# Mutating a nanobody against PaaZ

The surface this nanobody comes to cover on the bifunctional protein PaaZ, from Eubacteriales, combines loops, parts of β-strands and the end of a helix. The target sequence may represent just one domain of the protein.

Target: MVKSASRTITEADIVNFSALTWDHNPLHTNEEFAKTTPHGERIAHGALTFAYSVGLMNMLRRGEGTVIAYAGINVKYTAPVHPGDTIHCVCTVTDKKETKKADRGLIFQKVDVVNQNGVTVVEEECTLMVRRMPAQ

Starting nanobody: EVQLVESGGGLVQAGESLRLSCAASGSTDGIDLMGWYRQPPGKQREGVAAIYLNGFKVYAESVKGRFAISKANAKNTVYLQMNSLRPEDTAVYYCKVRRLHRFYWGQGTQVTVSS

Structure prediction before any mutation:
């Protein structure tokens, strides 16, 4: 089990992500509207939180091999993120498999994105293809 | 600091039910959300539901399958429930919370309904 660095999600992150992705849902962009929802204020896009987790994981390198690619990811959004919330990732390797090519393998990871209160806000199941030295 | 309180509201009829509650009390560590709102006759406010600290939830859309939310069990309380009620679920209500990024509230309840 390994933990990433932390990152605070700001109002600016939400504004920029909305602009970048064209997801202008009023839940993320209109404070007067958001105040009338049960959230009580704007919230981050689920996808923003996921995207930021990728960056946090990428900063967390331990030298097993070079990541070639994400071969697959399953994402579940499990709680909202508000401006000012701080997140970090908790990663557990759940499996490893060899491929027919000796120069690479697959690593399976569970990643939880967790906020300042210990609440998981995103659950991820990741499959990474990694480069490795052939055994011989 | 925090506080809150609320309780079971009053009057009723239309398609009946009720419940509410709330509780919380002093300081109550980092809470991190809880819920309700409402207000009507003169209008605005609104919300209605919430929860988190990972029982997630939310609602509104004129209170989905006719309310619910919850919490309880040594968790600073909350509840709501309500069911088929109506004349546009009259109002006041309140509660709220959050905590370290603030909010709070309380001193609501009423309800009414009638008809």
């Amino acid at each position: 089990m390994v933990k990433s660095a932390s990152r605070t999600i700001t109002e600016a992150d939400i504004v920029n992500f909305s602009a970048l992705t064209w997801d202008h849902n009023p839940l993320h962009t209109n404070e007067e509207f958001a105040k009338t929802t049960p959230h009580g204020e704007r919230i981050a896009h689920g996808a923003l939180t996921f995207a930021y987790s990728v960056g946090l994981m990428n900063m967390l390198r331990r030298g097993e091999g070079t990541v070639i690619a994400y071969a697959g990811i399953n994402v579940k959004y499990t709680a909202p993120v508000h401006p000012g919330d701080t997140i970090h990732c908790v990663c557990t390797v759940t499996d490893k498999k060899e491929t027919k090519k000796a120069d690479r393998g697959l690593i399976f990871q569970k990643v939880d994105v967790v906020n300042q209160n210990g609440v998981t806000v995103v659950e991820e199941e990741c499959t990474l293809m990694v480069r490795r030295m052939p055994a011989q | 600091e925090v506080q809150l309180v609320e309780s079971g509201g009053g009057l009723v009829q239309a398609g009946e039910s009720l419940r509410l509650s709330c509780a919380a009390s002093g300081s109550t560590d980092g809470i991190d959300l809880m819920g309700w709102y409402r207000q009507p006759p003169g209008k605005q406010r609104e919300g209605v539901a919430a929860i988190y600290l990972n029982g997630f939830k939310v609602y509104a859309e004129s209170v989905k399958g006719r309310f619910a939310i919850s919490k309880a069990n040594a968790k600073n309380t909350v509840y709501l429930q309500m069911n088929s009620l109506r004349p546009e679920d009259t109002a006041v209500y309140y509660c709220k919370v959050r905590r370290l990024h603030r909010f709070y509230w309380g001193q609501g309840t009423q309800v009414t309904v009638s008809s």

On the target, helical T36 leads into a loop carrying T37, P38, H39 and I43. Strand residues K76 and Y77 lead into another loop, T78, A79 and P80, with strand residues V119 and E123 nearby. Numbering runs sequentially along each chain and follows no antibody scheme.

All structures and binding effects here are computed rather than measured, and they may be mistaken. Each variant is compared with the template, the best design so far. The first template is the starting nanobody, which the model cannot place reliably on the target.

## Variant 1: F56→Y and R98→L

Together, F56→Y and R98→L make the nanobody bind far better in the prediction. It now takes a defined position, with its Y56, in the binding loop CDR2, resting against target A79, P80 and V119. These small nonpolar side chains suit an aromatic ring. Binder L98, in CDR3, makes no lasting contact with the target. That points toward the tyrosine, but this comparison cannot separate the mutations. Both enter the template.

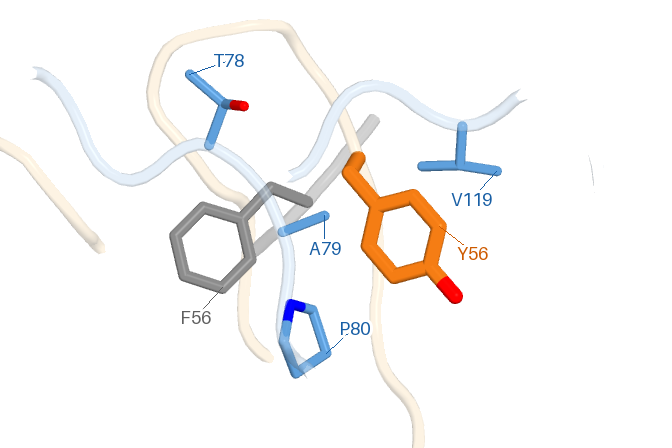
Binder F56→Y beside target T78, A79, P80 and V119, with the old side chain gray, the new one orange and target residues blue. Dashes in these pictures mark polar contacts in a single prediction; the description keeps to bonds found in a majority of the models.

## Variant 2: A50→V

For the A50→V variant, predicted binding strength stays about the same. Alanine and valine at this CDR2 position both lie against target P38. The extra methyl groups seem to fit without adding anything useful, and the template keeps A50.

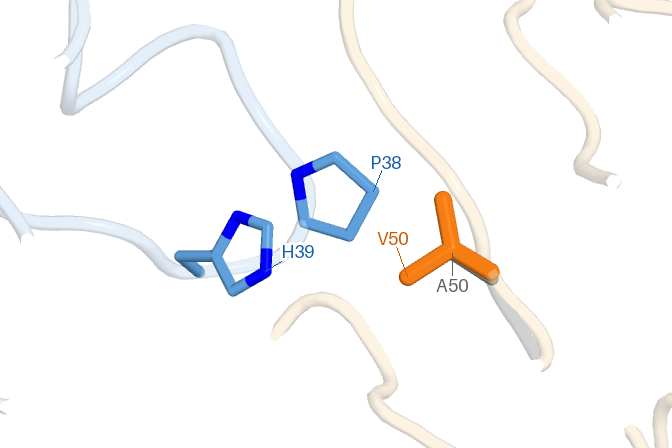
Binder A50→V beside target P38 and H39.

## Variant 3: Y52→S

In the presence of Y52→S, modelled binding appears greatly diminished. Binder Y52, in CDR2, hydrogen-bonds to target H39 while lying against T78, A79 and P80, so it links both target loops. Serine keeps a hydroxyl but lacks the ring and its reach, which probably explains why the nanobody no longer finds a reliable position. Y52 stays.

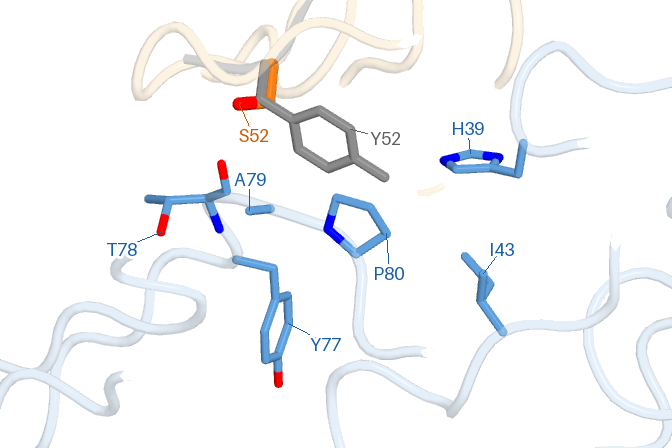
Binder Y52→S laid onto the template's pose, near target H39, T78, A79 and P80.

## Variant 4: Y52→F, N54→T and Y56→F

The model suggests that Y52→F, N54→T and Y56→F leave affinity far lower than before. Both binder tyrosines keep their rings but lose their hydroxyls, and N54, which sits against target T78, becomes a branched residue. No dependable complex emerges. Losing the hydrogen bond from binder Y52 to target H39 is one plausible cause, though any of these CDR2 mutations could contribute. None is kept.

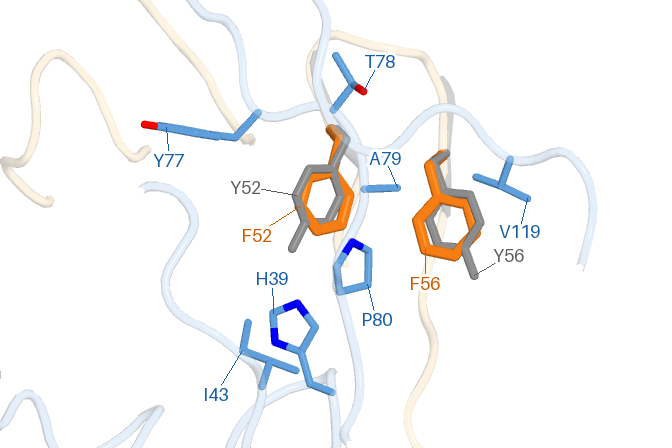
Binder Y52→F and Y56→F laid onto the template's pose, near target H39, A79, P80 and V119.

## Variant 5: A50→V, L53→W and N54→H

A50→V, L53→W and N54→H are predicted to make the nanobody bind far worse. In the template, L53 only grazes target K76 and N54 meets target T78. With rings at both positions, the nanobody's placement becomes uncertain. Since A50→V alone changes little, suspicion falls on the other mutations, which may crowd the target or reshape CDR2. The template stands.

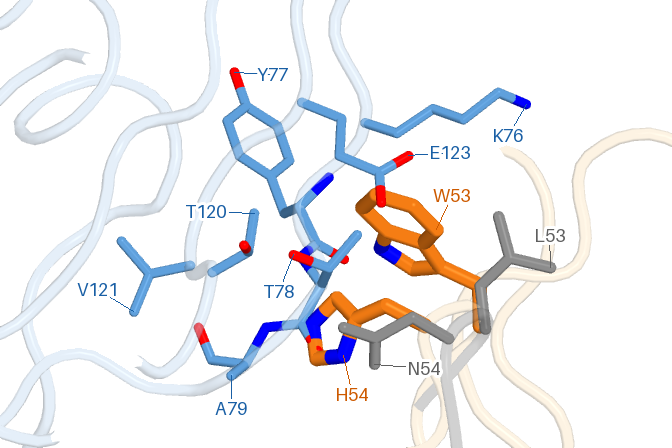
Binder L53→W and N54→H laid onto the template's pose, near target K76, Y77, T78 and E123.

## Variant 6: Y52→H, L53→V and N54→H

For the variant with Y52→H, L53→V and N54→H, computed binding strength shrinks sharply. No clear pose remains. Histidine is shorter and more polar than tyrosine, so it may fail to span target H39 and the T78–P80 loop as binder Y52 does. The binder residues beside target K76 and T78 change too, so the cause is unresolved. All three mutations are dropped.

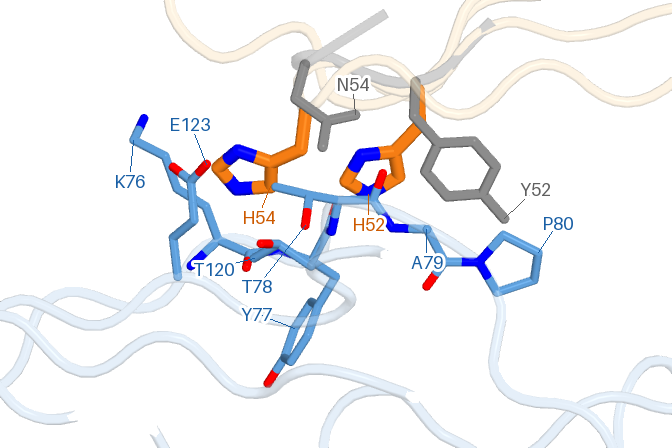
Binder Y52→H and N54→H laid onto the template's pose, near target T78, A79, P80 and E123.

## Variant 7: L53→V

With L53→V alone, predicted binding appears enhanced. Where leucine brushes target K76, valine brushes Y77 and T78, and such light contacts hardly explain the gain. The shorter side chain may let CDR2 settle differently: in this design, binder N54 also hydrogen-bonds to target E123. V53 joins the template. It was also part of variant 6, a reminder that a losing combination can conceal a useful mutation.

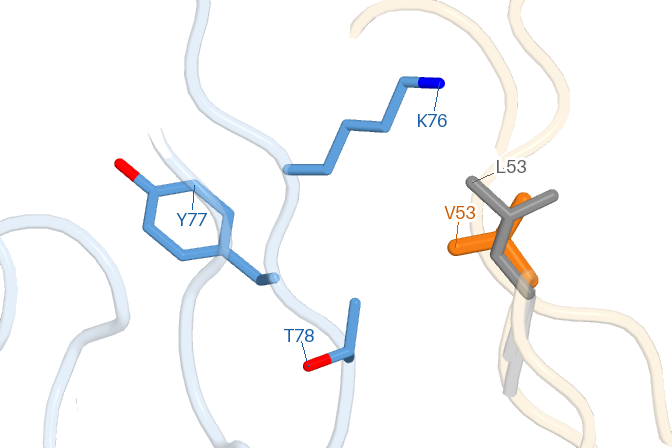
Binder L53→V beside target K76, Y77 and T78.

## Variant 8: N54→R and K57→L

According to the model, N54→R and K57→L leave affinity much lower. Binder N54 lies against target T78 and hydrogen-bonds to E123, whereas K57, also in the binder's CDR2, has no persistent target partner. Arginine could in principle pair with the glutamate, but the variant gives no trustworthy structure to inspect. Either mutation, or their combination, may be responsible, and the template is unchanged.

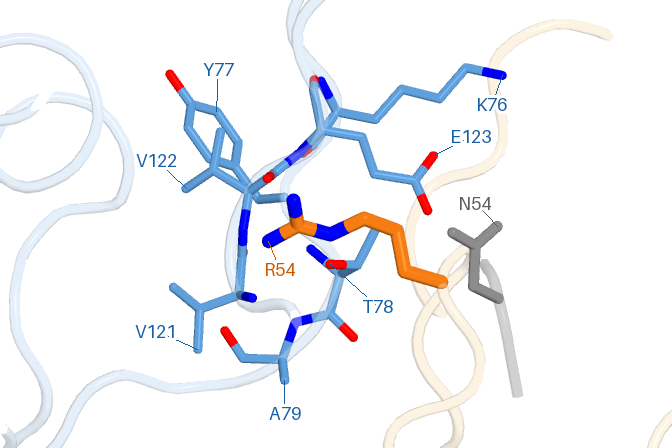
Binder N54→R laid onto the template's pose, near target K76, T78 and E123.

## Variant 9: Y56→A and Y59→W

Y56→A and Y59→W make the nanobody a far weaker predicted binder. Alanine removes the ring that covers target A79, P80 and V119, while tryptophan enlarges a CDR2 residue that only skims target P38. The complex loses its definition. The missing ring seems the likelier cause, although this pair does not isolate it. Neither mutation is retained.

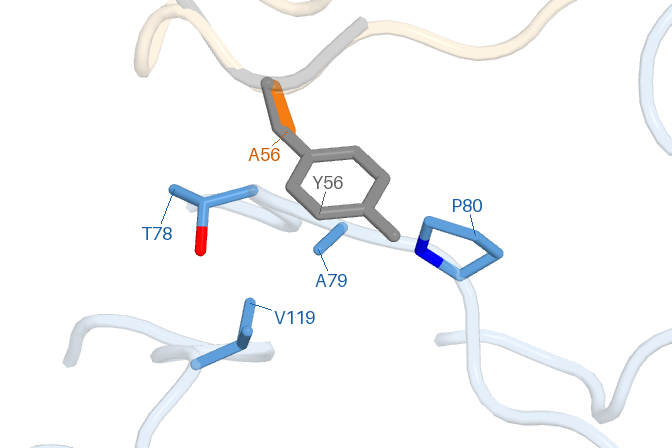
Binder Y56→A laid onto the template's pose, near target A79, P80 and V119.

## Variant 10: N54→T and Y56→H

For the N54→T and Y56→H variant, expected binding strength falls steeply. The model finds no settled arrangement. Threonine may be too short to reach target E123 as asparagine does, and histidine offers target A79, P80 and V119 a smaller, more polar ring. Either could hurt, and the template keeps N54 and Y56.

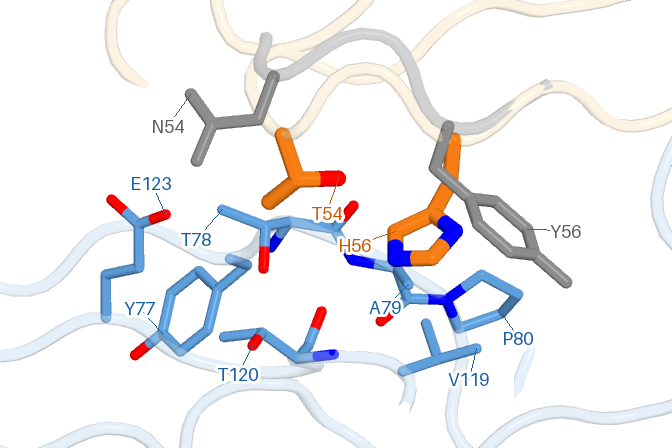
Binder N54→T and Y56→H laid onto the template's pose, near target T78, P80, V119 and E123.

## Variant 11: Y52→S

When Y52→S is made in the template carrying V53, modelled binding appears severely diminished. Binder Y52 still connects target H39 with T78, A79 and P80 in this template, and serine again leaves the pose undetermined. The neighbouring valine apparently cannot compensate, so the tyrosine remains.

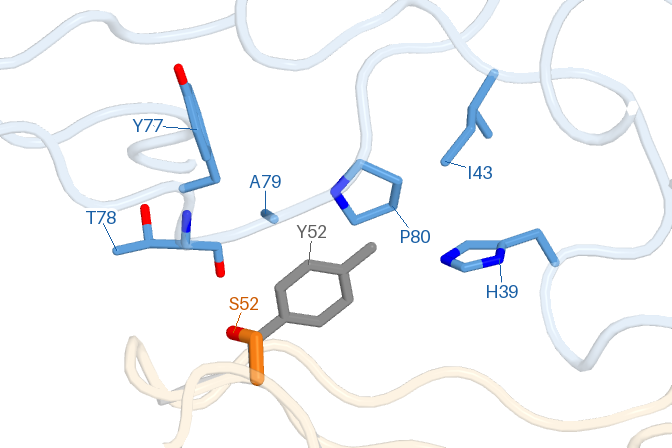
Binder Y52→S laid onto the template's pose, near target H39, I43, T78 and P80.

## Variant 12: Y56→F

The model suggests that Y56→F leaves affinity far below the template's. This reverses one mutation of variant 1 while keeping L98, and the reliable pose disappears, so the tyrosine itself matters. The contacts do not say why. Phenylalanine should also be able to cover target A79, P80 and V119, and the Y56 hydroxyl has no identified hydrogen bond to the target. Y56 is kept.

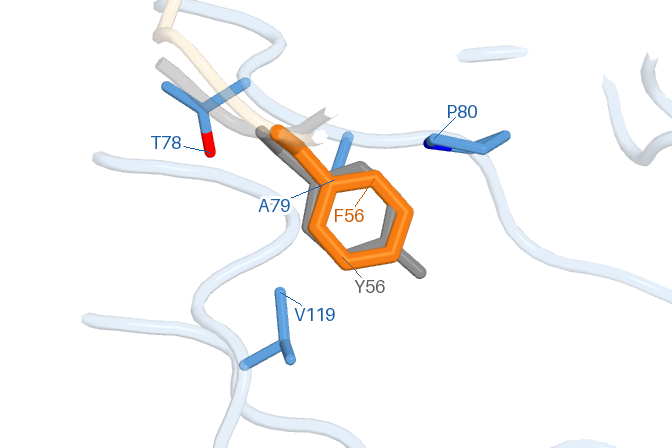
Binder Y56→F beside target T78, A79, P80 and V119.

## Variant 13: F103→M

F103→M makes the nanobody bind about as well as before in the prediction. Neither side chain at this CDR3 position engages the target consistently, which fits the small effect of trading one hydrophobic residue for another. The template does not change.

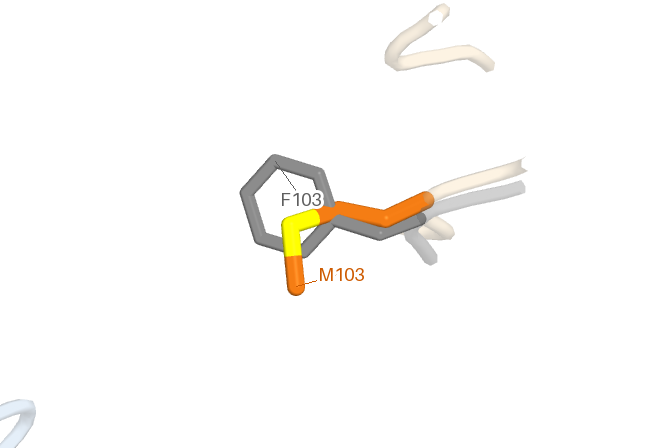
Binder F103→M, with no target residue close enough to be drawn.

## Variant 14: Y56→F and Y59→H

For the Y56→F and Y59→H variant, predicted binding strength shrinks drastically. The mutations alter the ring over target A79, P80 and V119 and the glancing contact with target P38, and no convincing complex forms. Y56→F alone is enough for such a loss, so all that can be said of H59 is that it offers no rescue. Both are discarded.

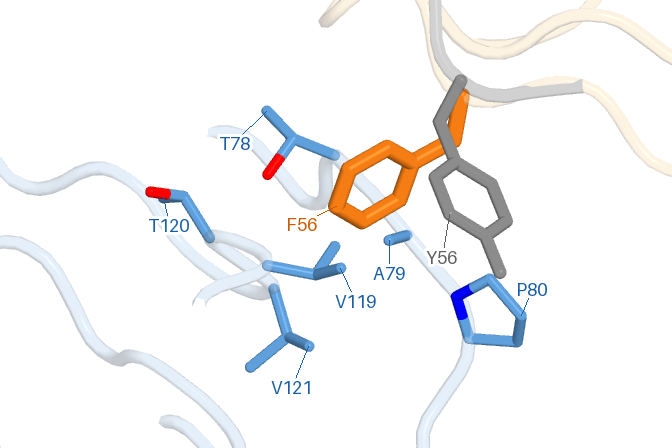
Binder Y56→F laid onto the template's pose, near target A79, P80 and V119.

## Variant 15: Y52→K

In the presence of Y52→K, computed binding appears much weaker. Lysine is long and can donate hydrogen bonds, but it is flexible, charged and has no flat face to set against target T78, A79 and P80. The nanobody loses its defined placement, suggesting that reach toward target H39 is not sufficient. The template retains Y52.

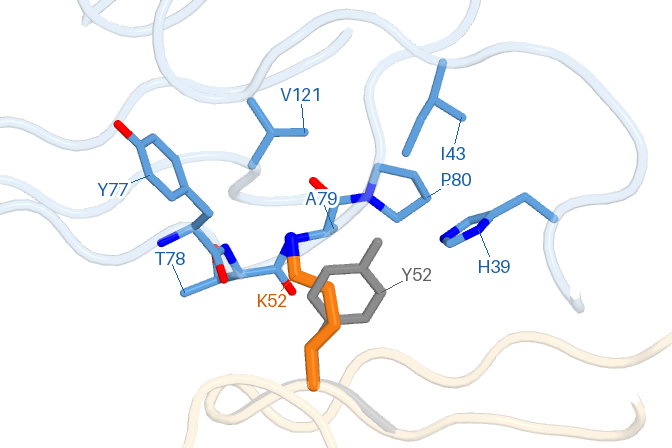
Binder Y52→K laid onto the template's pose, near target H39, T78, A79 and P80.

## Variant 16: N54→R, K96→S and F103→M

The model suggests that N54→R, K96→S and F103→M leave affinity higher than before. Binder R54 keeps the contact with target T78, extends along K76 and E123, and forms a salt bridge with E123 where asparagine made a hydrogen bond. That attraction may outweigh the nearby positive charge of target K76. In the binder's CDR3, positions 96 and 103 have no stable target contact before or after.

The salt bridge is a tempting explanation, but no variant tests R54 alone, and it also occurs in the much poorer variant 8. Perhaps K57→L does the damage there, or the CDR3 mutations help indirectly here. All three mutations enter the template.

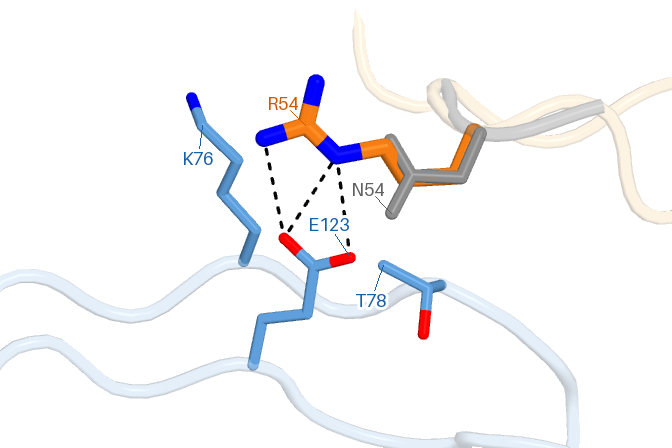
Binder N54→R beside target K76, T78 and E123.

## Variant 17: Y56→L and Y59→W

Y56→L and Y59→W are expected to make the nanobody bind far worse. Leucine is hydrophobic but may not match the flat contact that tyrosine makes with target A79, P80 and V119, and the model cannot settle on a pose. As in variant 9, the bulkier binder W59 near target P38 could share the blame. Neither is adopted.

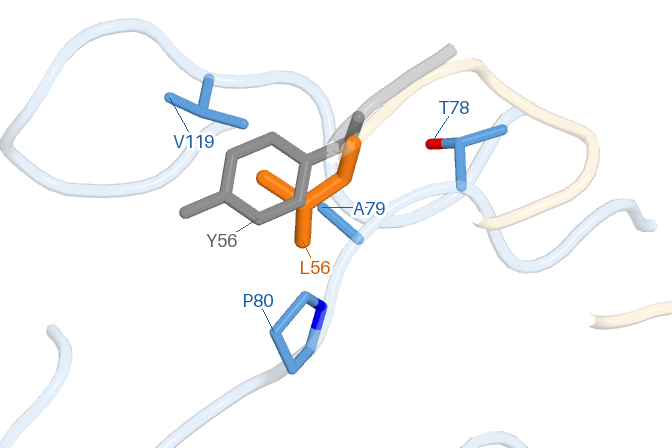
Binder Y56→L laid onto the template's pose, near target A79, P80 and V119.

## Variant 18: Y52→H

For the Y52→H variant, modelled binding strength drops heavily. Tested alone, histidine fails to preserve the arrangement in which binder Y52 joins target H39 to T78, A79 and P80. A ring that can hydrogen-bond thus seems insufficient without tyrosine's size and geometry. The template stays as it is.

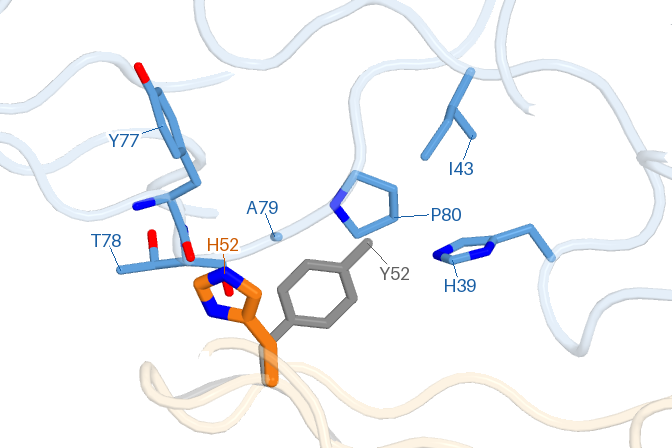
Binder Y52→H laid onto the template's pose, near target H39, T78, A79 and P80.

## The resulting design

The best design overall is variant 16, which carries L53→V, N54→R, F56→Y, K96→S, R98→L and F103→M. It is predicted to bind far better than the starting nanobody, with a confidently modelled interface.

Final nanobody: EVQLVESGGGLVQAGESLRLSCAASGSTDGIDLMGWYRQPPGKQREGVAAIYVRGYKVYAESVKGRFAISKANAKNTVYLQMNSLRPEDTAVYYCSVLRLHRMYWGQGTQVTVSS

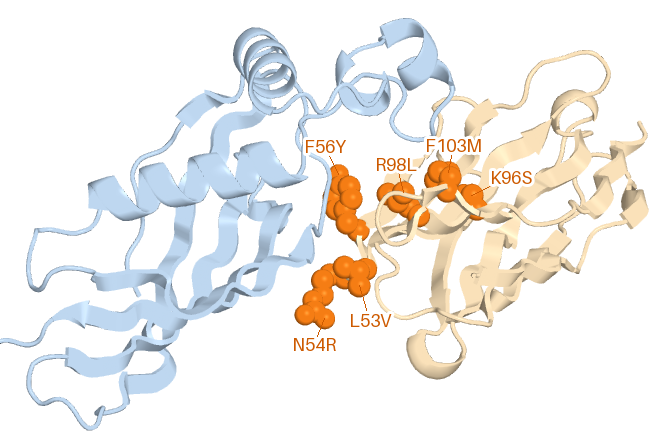
The whole final complex, with the target pale blue, the binder pale orange and side chains that differ from the start as orange spheres.

## What this target wants from a binder

The predictions favor an interface carried by CDR2, with tyrosines at binder positions 52 and 56. Y52 hydrogen-bonds to target H39 and covers the T78–P80 loop, while Y56 covers target A79, P80 and V119. Serine, lysine or histidine at 52 and phenylalanine at 56 are best avoided, since each alone causes a large predicted loss. Every combination that replaces either tyrosine also fares poorly.

Between them, the predictions prefer valine to leucine at binder position 53. Arginine at 54 can pair with target E123, although its support comes only alongside S96 and M103. Combinations containing W53, H54, T54, L57, W59 or H59 are disfavored, with individual effects unresolved.

Around target P38, the modelled interface uses binder A50, where valine is also tolerated, framework Y37, which also meets target T37, and V58, which also meets target H39 and P80. Binder G47 adds a backbone hydrogen bond to the backbone of target T36. Binder positions 37, 47 and 58 are untested, so the cautious choice is to keep them, along with a small nonpolar residue at 50 and both tyrosines at 52 and 56.